An exposed phenylalanine sits on a helix of the bacterial Killer protein, with basic residues to one side and acidic residues to the other. That helix and the neighbouring loops and strand formed the site for a series of nanobody variants. All structures and binding outcomes described here were estimated by computation, and none was measured.

Target sequence: MIKSFRHKGLRVFFETSSTRGINAAHAPRLKRQLFALDEAKIPTDMDIPGYHLHELKGDLAGHWSIRVSGNWRMTFRFDGEDAELIDYQDYH

Starting nanobody: QVQLQESGGGLVQPGGSLRLSCAASGFTFSNELMYWVRQAPEKGLEWVSTIIRDGKRKYYKESVKGRFTVSRDNAKNTLYLQMNSLKPEDAAQYYCATTEQTSDYEDKEYRGQGTQVTVSS

In silico complex, binder last:
């Protein structure tokens, strides 16, 4: 279950479907990814074709990444069965 | 081919009830989240409600909480919206919707033709 967001615009999109704080072209993709993440109980539940699930290292060790589109990534970590600190940013 | 067909709209008095249905085909209905959107005259599309695959978690726009109930029957490939205590501001064309992954990097939204809800006083 999603418990917290690092990215404010993504949180608003999840709660209200407003695209003001995200790239609107990503909206159908982000909607599927966020609801899949809300249903996920462990990080590997996000190992979905096309998402390219990947564990991060360094400052974000213990966080995971999935591909939104192009260089854009959604990142998150799990505490038990809950996903938290969800972020969305251009990876470059 | 994703196909969605809404029904059950009509004319009701304020405080009345309607149950909308959405018949789905051309995809694995039980694998997909489903949602309702609506469009009033001279307004954009407005999200109303979302239901996840197993039907256990349901999300609502704040203004419809406690009045509307979304549900799904995965055996019948049908999405429902029970609308109670209808208000004039609920009058709109109602669409059911889903998304489908069309490539490794792209998802597409699909909507039906809609069903009209009119609330007269």
């Amino acid at each position: 279950m999603i418990k917290s967001f690092r990215h404010k615009g993504l949180r608003v999109f999840f709660e209200t479907s407003s695209t003001r704080g995200i790239n609107a072209a990503h909206a159908p993709r982000l909607k599927r990814q966020l609801f899949a993440l809300d249903e996920a109980k462990i990080p590997t539940d996000m190992d979905i074709p096309g998402y390219h699930l990947h564990e991060l290292k360094g400052d974000l060790a213990g966080h995971w990444s999935i591909r939104v589109s192009g260089n854009w990534r959604m990142t998150f970590r799990f505490d038990g069965e809950d996903a938290e600190l969800i972020d969305y940013q251009d990876y470059h | 081919q994703v196909q969605l067909q809404e029904s059950g709209g009509g004319l009701v008095q304020p405080g009345g009830s309607l149950r909308l249905s959405c018949a789905a085909s051309g995809f694995t209905f039980s694998n997909e989240l489903m949602y309702w959107v609506r469009q009033a005259p001279e307004k954009g599309l407005e999200w109303v409600s979302t239901i996840i695959r197993d039907g256990k978690r349901k999300y609502y726009k704040e203004s419809v909480k406690g009045r509307f109930t979304v549900s799904r029957d995965n055996a019948k490939n049908t999405l429902y919206l029970q609308m109670n205590s209808l208000k004039p501001e609920d009058a709109a064309q109602y669409y059911c919707a889903t998304t489908e992954q069309t490539s490794d990097y792209e998802d597409k939204e699909y909507r039906g033709q809609g069903t009209q809800v009119t609330v007269s006083s």

The nanobody covered the phenylalanine, target F35, with CDR1 and CDR2. CDR2 also faced target D38 and E39, while CDR3 ran past target P28, R29 and R32 toward R67. Each round made substitutions in the incumbent, the best design up to that point.

Round 1 tried T99→P + D107→Y in CDR3. Binder T99 had rested on target P28 and R32, hydrogen-bonding to R32 through its backbone, and binder D107 had formed salt bridges with target R29 and R32. The variant was predicted to bind far less strongly. It could not be placed reliably on the target. Proline may have distorted the loop, and tyrosine removed a complementary charge, but the two effects were not separated.

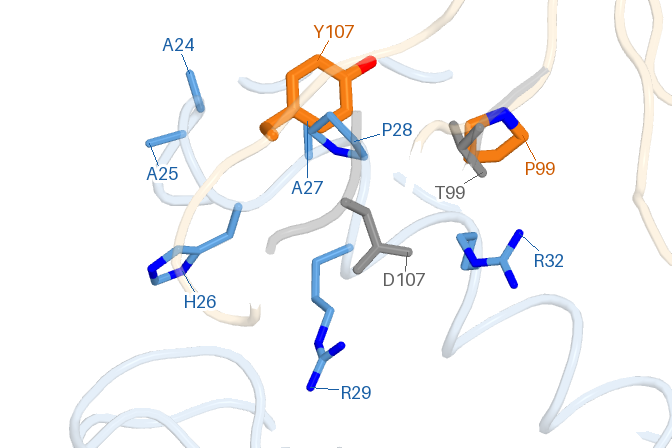
T99→P + D107→Y overlaid on the earlier pose near target P28, R29 and R32, with old side chains gray, new ones orange and target residues blue. Each close-up shows one of several predicted models, with close polar atoms joined by dashes; a bond that most other predictions lack is treated as absent in the text.

Round 2 made D54→S + Q101→M. Binder D54 had sat near the like-charged target E39, and binder Q101 had hydrogen-bonded to the backbone of target P49. According to the prediction, the variant bound worse than the incumbent. No dependable pose emerged, so it is only a guess that losing the glutamine's bond outweighed any relief of repulsion.

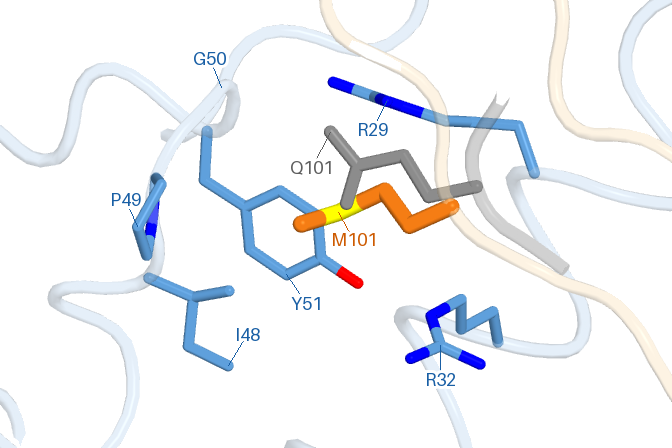
Q101→M beside target R32, P49 and G50.

Round 3 tested Y105→D, where the tyrosine had lain against target R67 and hydrogen-bonded to it. Given this substitution, the model expected improved binding, and the variant became the incumbent. The aspartate formed a salt bridge with target R67 and hydrogen bonds to S69 and the G70 backbone. Binder D104 also traded its contact with target G50 for a bond to H52. A smaller polar side chain seemed to fit this strand better than a ring.

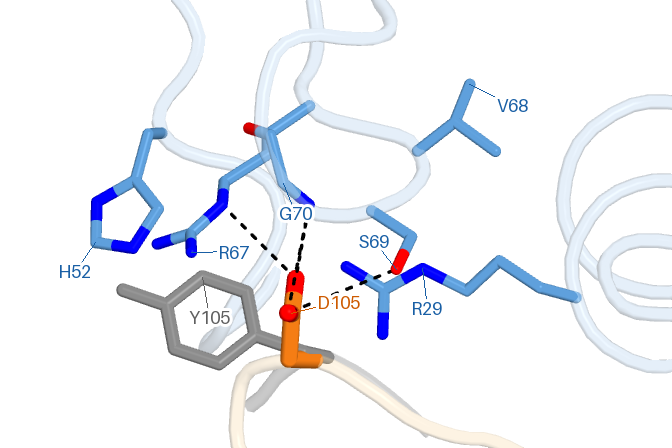
Y105→D beside target R67, S69 and G70.

Round 4 combined E32→D + E109→F. Binder E32 had paired with target R32, whereas binder E109 had only grazed target P28. With both in place, the binder appeared in the model to fall far short of the incumbent. Its pose was uncertain. Aspartate keeps the charge but may have been too short to reach the arginine, although the new phenylalanine could equally have been responsible.

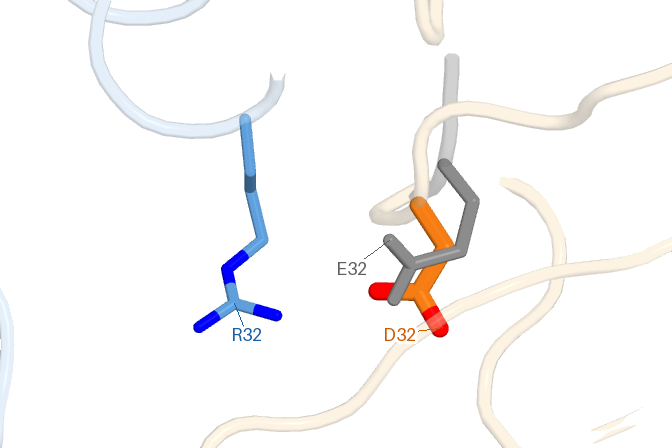
E32→D beside target R32.

Round 5 introduced D104→P. In this incumbent, the aspartate's side chain had engaged target H52 and R67, and its backbone had bonded to target R29. Under the substitution, predicted binding was worse. Proline kept only the backbone bond, and neighbouring binder D105 lost its packing against target S69 and its bond to G70. The cost plausibly came from loosening both aspartates' contacts at once.

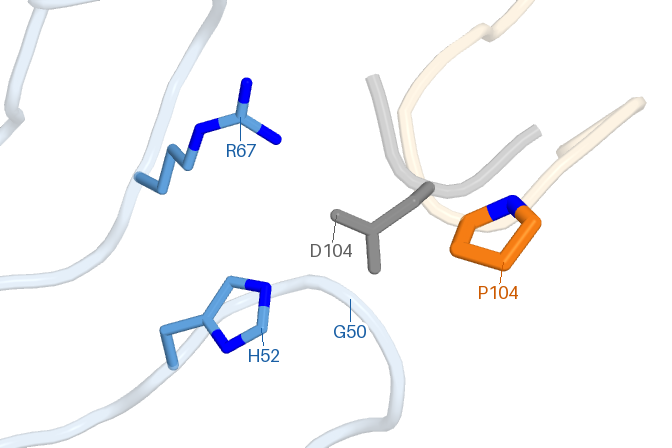
D104→P near target G50, H52 and R67.

Round 6 paired L33→P + R57→G. Binder L33 had leaned on target F35, while binder R57 had touched target M1 and formed a salt bridge with D38. The variant was predicted to bind less strongly. Proline still reached F35, and binder R53 gained a backbone bond to target E39, but glycine made no lasting contact. The missing salt bridge was a likely cause, though either substitution could have altered its loop's shape.

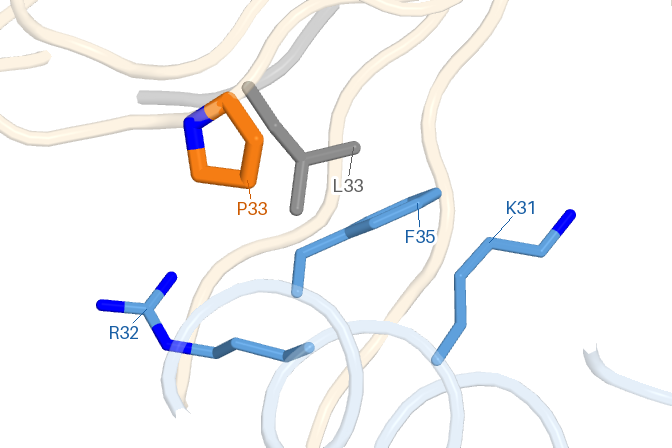
L33→P against target K31, R32 and F35.

Round 7 made T99→V + D105→Q. The threonine had contacted target P28 and R32, and the aspartate had held target R67, S69 and G70. According to the prediction, this variant bound better than the incumbent, and both substitutions were carried forward. Valine packed against P28 and R32 and kept the backbone bond to R32. Glutamine lay along R67 and still bonded to G70. Elsewhere, binder L33 reached target K31 and binder R53 added a backbone bond to target E39, while binder D107 lost its salt bridge to R32. Valine may have suited the nonpolar ring of P28 and stem of R32, but neither substitution could be credited alone.

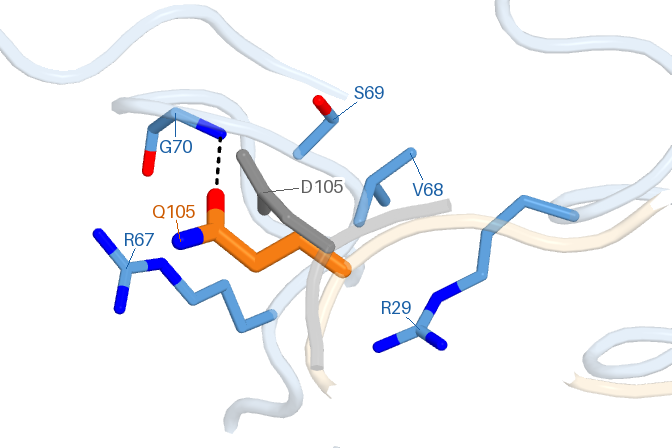
D105→Q beside target R67, S69 and G70.

Round 8 tried L33→E + Y59→H. Binder L33 had covered target K31 and F35, and binder Y59 had packed against target F14 and F35 while hydrogen-bonding to D38. Given this pair, the model expected greatly diminished binding. It found no trustworthy pose. Surrounding an exposed phenylalanine with more polar side chains presumably sacrificed hydrophobic burial.

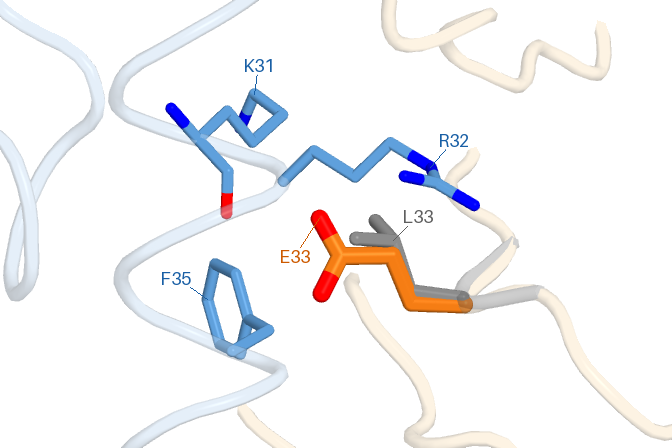
L33→E overlaid on the earlier pose near target K31, R32 and F35.

Round 9 turned two acids into amides with D104→N + E109→Q. Binder D104 had bonded to target R29 and H52, and binder E109 had scarcely met target P28. With the amides in place, the modelled binder appeared to underperform the incumbent badly. There was no reliable pose to explain this, though removing negative charge opposite a basic surface may have weakened the attraction.

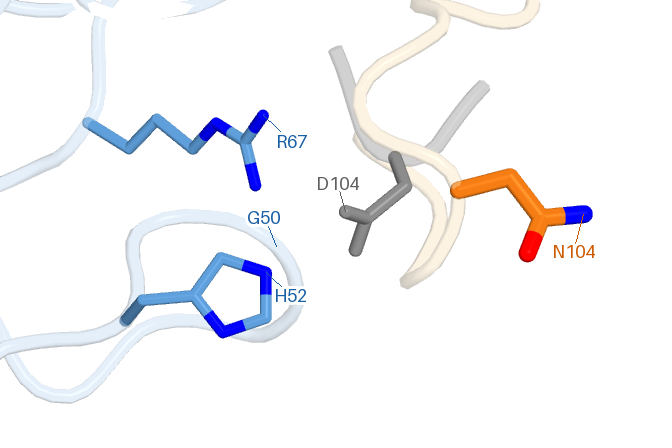
D104→N near target G50, H52 and R67.

Round 10 tested R53→K + Y59→L. Binder R53 had held target E39 through packing, a salt bridge and a backbone bond, and binder Y59 had spanned target F14, F35 and D38. Under these substitutions, computed binding was far worse. Lysine found no stable partner, leucine touched only F35, and binder L33 slipped off target K31. Keeping just the charge of one residue and the hydrophobicity of the other apparently did not suffice.

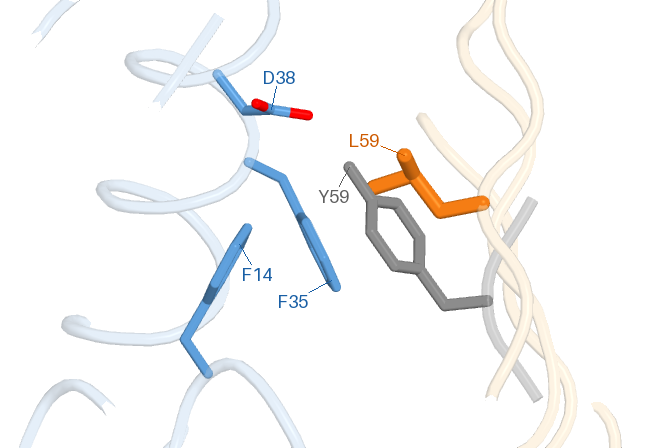
Y59→L among target F14, F35 and D38.

Round 11 made E100→L, at a CDR3 position that had only brushed target R32. The variant was expected to bind much more strongly, and it became the incumbent. Leucine also only brushed R32, and the sole contact change was that binder D54 no longer lay close to target E39. The contacts did not readily explain so large a gain. An effect on the loop's own conformation was one possibility.

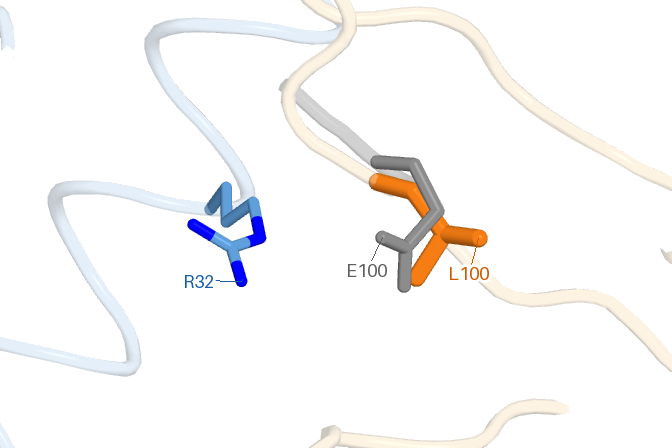
E100→L near target R32.

Round 12 tried V99→A. The valine had packed against target P28 and R32, with a backbone bond to the latter. According to the prediction, the variant bound far worse than the incumbent. Alanine still touched both residues, but the hydrogen bond disappeared. Valine's branched side chain may have helped hold the main chain where the arginine could reach it.

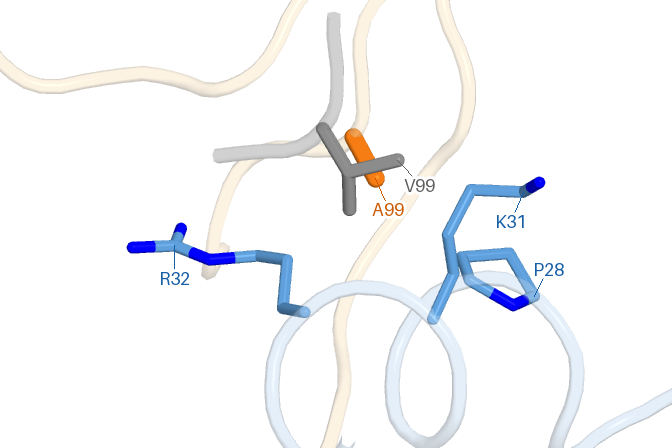
V99→A against target P28, K31 and R32.

Round 13 introduced T50→R, replacing a small CDR2 residue that had rested on target F35. Given the arginine, the model expected sharply diminished binding. The new side chain reached target F14 and F35 and formed a salt bridge with D38, and other contacts appeared nearby. However, binder Y59 lost F35 and binder L33 lost target K31. A bulky charge probably disrupted the hydrophobic cluster, at a cost the added contacts did not repay.

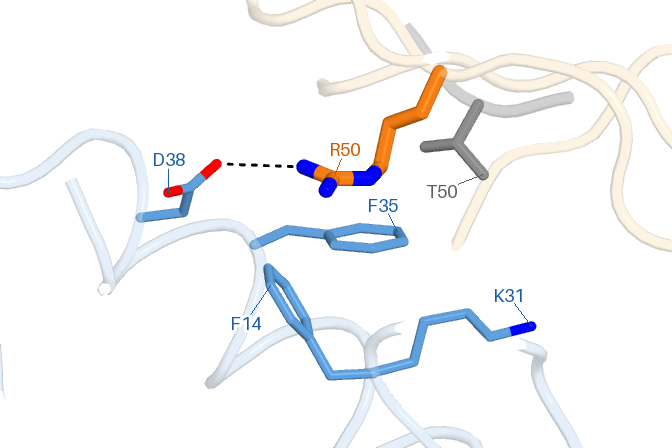
T50→R among target F14, K31, F35 and D38.

Round 14 applied D104→P again, now alongside binder V99, L100 and Q105. The aspartate had hydrogen-bonded to target H52 and, through its backbone, to R29. With proline in place, the binder appeared to match the incumbent in the prediction, and the incumbent stayed. The H52 bond went, as did binder Q105's contacts with target R67 and G70, while binder Q101 gained packing against target R32. Unlike in round 5, D104 had no salt bridge to lose, which may explain why the same substitution cost less here.

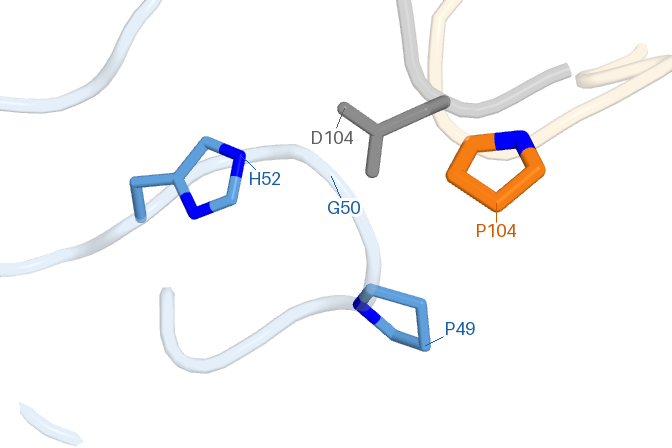
D104→P near target P49, G50 and H52.

Round 15 tested Q105→S, where glutamine had lain against target R67 and bonded to the G70 backbone. Under this substitution, predicted binding was essentially unaffected, and glutamine was retained. Serine merely skimmed target R29 and V68. The glutamine's contacts therefore seemed to contribute little, in agreement with round 14.

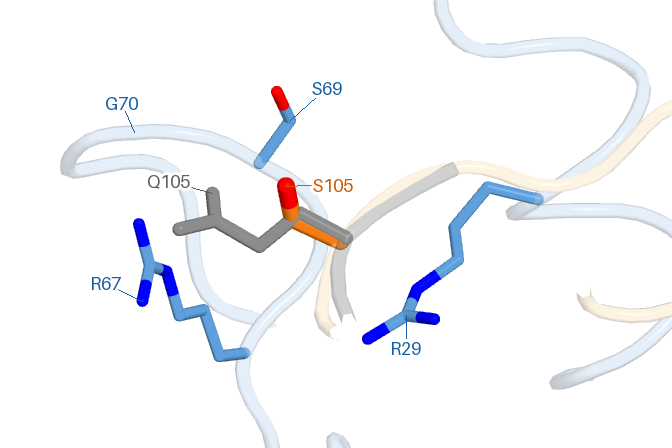
Q105→S near target R29, R67, S69 and G70.

Round 16 combined Y35→L + V99→F. Binder Y35 had leaned on target K31, and binder V99 on target P28 and R32. The variant was predicted to bind far less strongly. Leucine lost touch with the target, whereas phenylalanine kept the valine's contacts and added K31. Binder D54 also returned close to target E39. Either the missing tyrosine or crowding by the new ring could have been responsible.

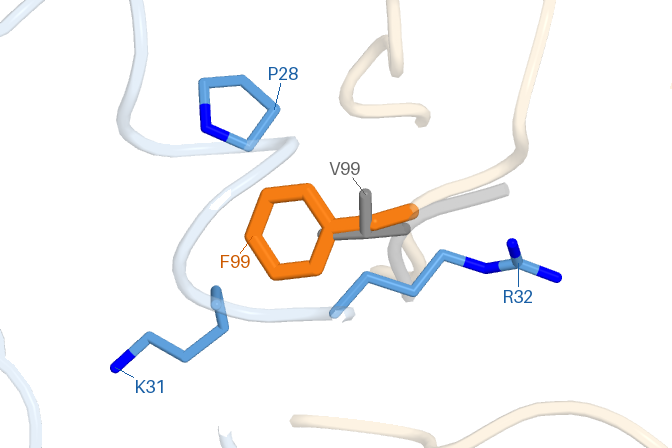
V99→F against target P28, K31 and R32.

Round 17 made L100→W, replacing a leucine in only glancing contact with target R32. According to the prediction, the variant bound worse than the incumbent. Tryptophan made no persistent contact, and binder V99 lost its backbone bond to R32. The large ring may have shifted the loop, consistent with position 100 acting indirectly.

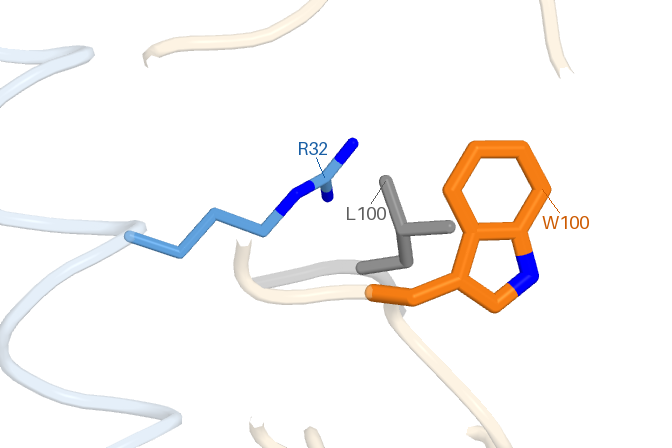
L100→W near target R32.

Round 18 tried Q101→Y, where the glutamine had hydrogen-bonded to the backbone of target P49. Given tyrosine, the model expected much diminished binding. The ring only grazed target R29, R32 and P49. Binder D104 gained contacts with target H52 and R67, but binder V99 and R53 lost their backbone bonds and binder Q105 left R67. The ring seemed unable to replace the amide's bond, and it may have displaced the loop as well.

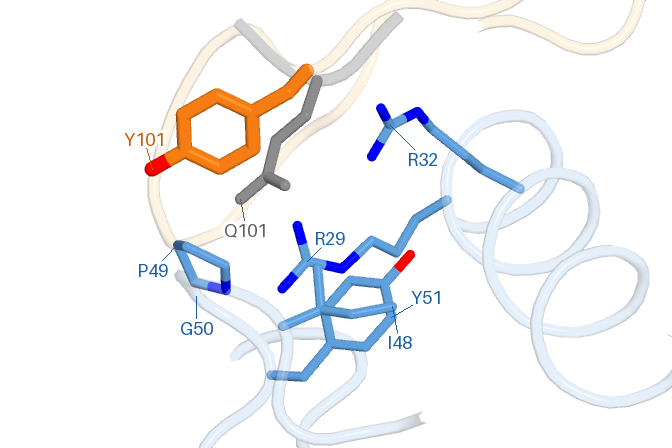
Q101→Y beside target R29, R32 and P49.

The best design overall was the incumbent from round 11. It differed from the start by T99→V + E100→L + Y105→Q, had a confidently modelled interface, and was predicted to bind far better.

Its sequence: QVQLQESGGGLVQPGGSLRLSCAASGFTFSNELMYWVRQAPEKGLEWVSTIIRDGKRKYYKESVKGRFTVSRDNAKNTLYLQMNSLKPEDAAQYYCATVLQTSDQEDKEYRGQGTQVTVSS

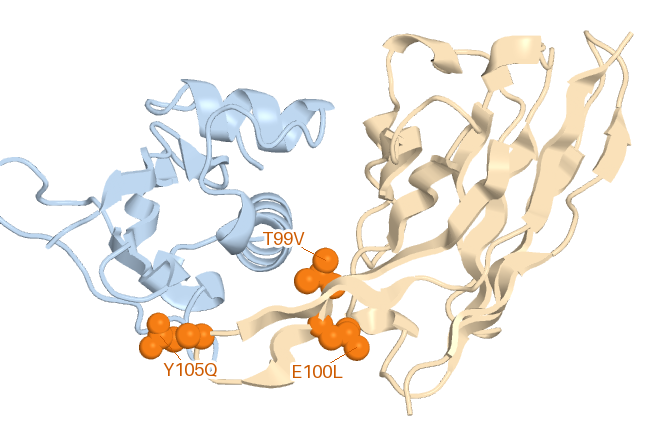
The whole final complex, with the target pale blue, the binder pale orange and the side chains that differ from the start as orange spheres.

The predictions favored a binder that covered target F35 and its neighbours with hydrophobic L33, small T50 and aromatic Y35 and Y59. Around that core, binder R53 and R57 met target E39 and D38, and binder E32 and D107 met target R32 and R29. Most of these binder positions were changed only in pairs, so their individual importance remained an inference.

In CDR3, the predictions favored a compact branched residue at 99 with its backbone bonded to target R32, leucine over glutamate or tryptophan at 100, and glutamine at 101 to reach the target P49 backbone. Aspartate was never bettered at 104, while 105 accepted several modest polar side chains. The changes to avoid were new charge beside target F35, aromatic bulk at binder positions 99 to 101, and trimming 99 to alanine.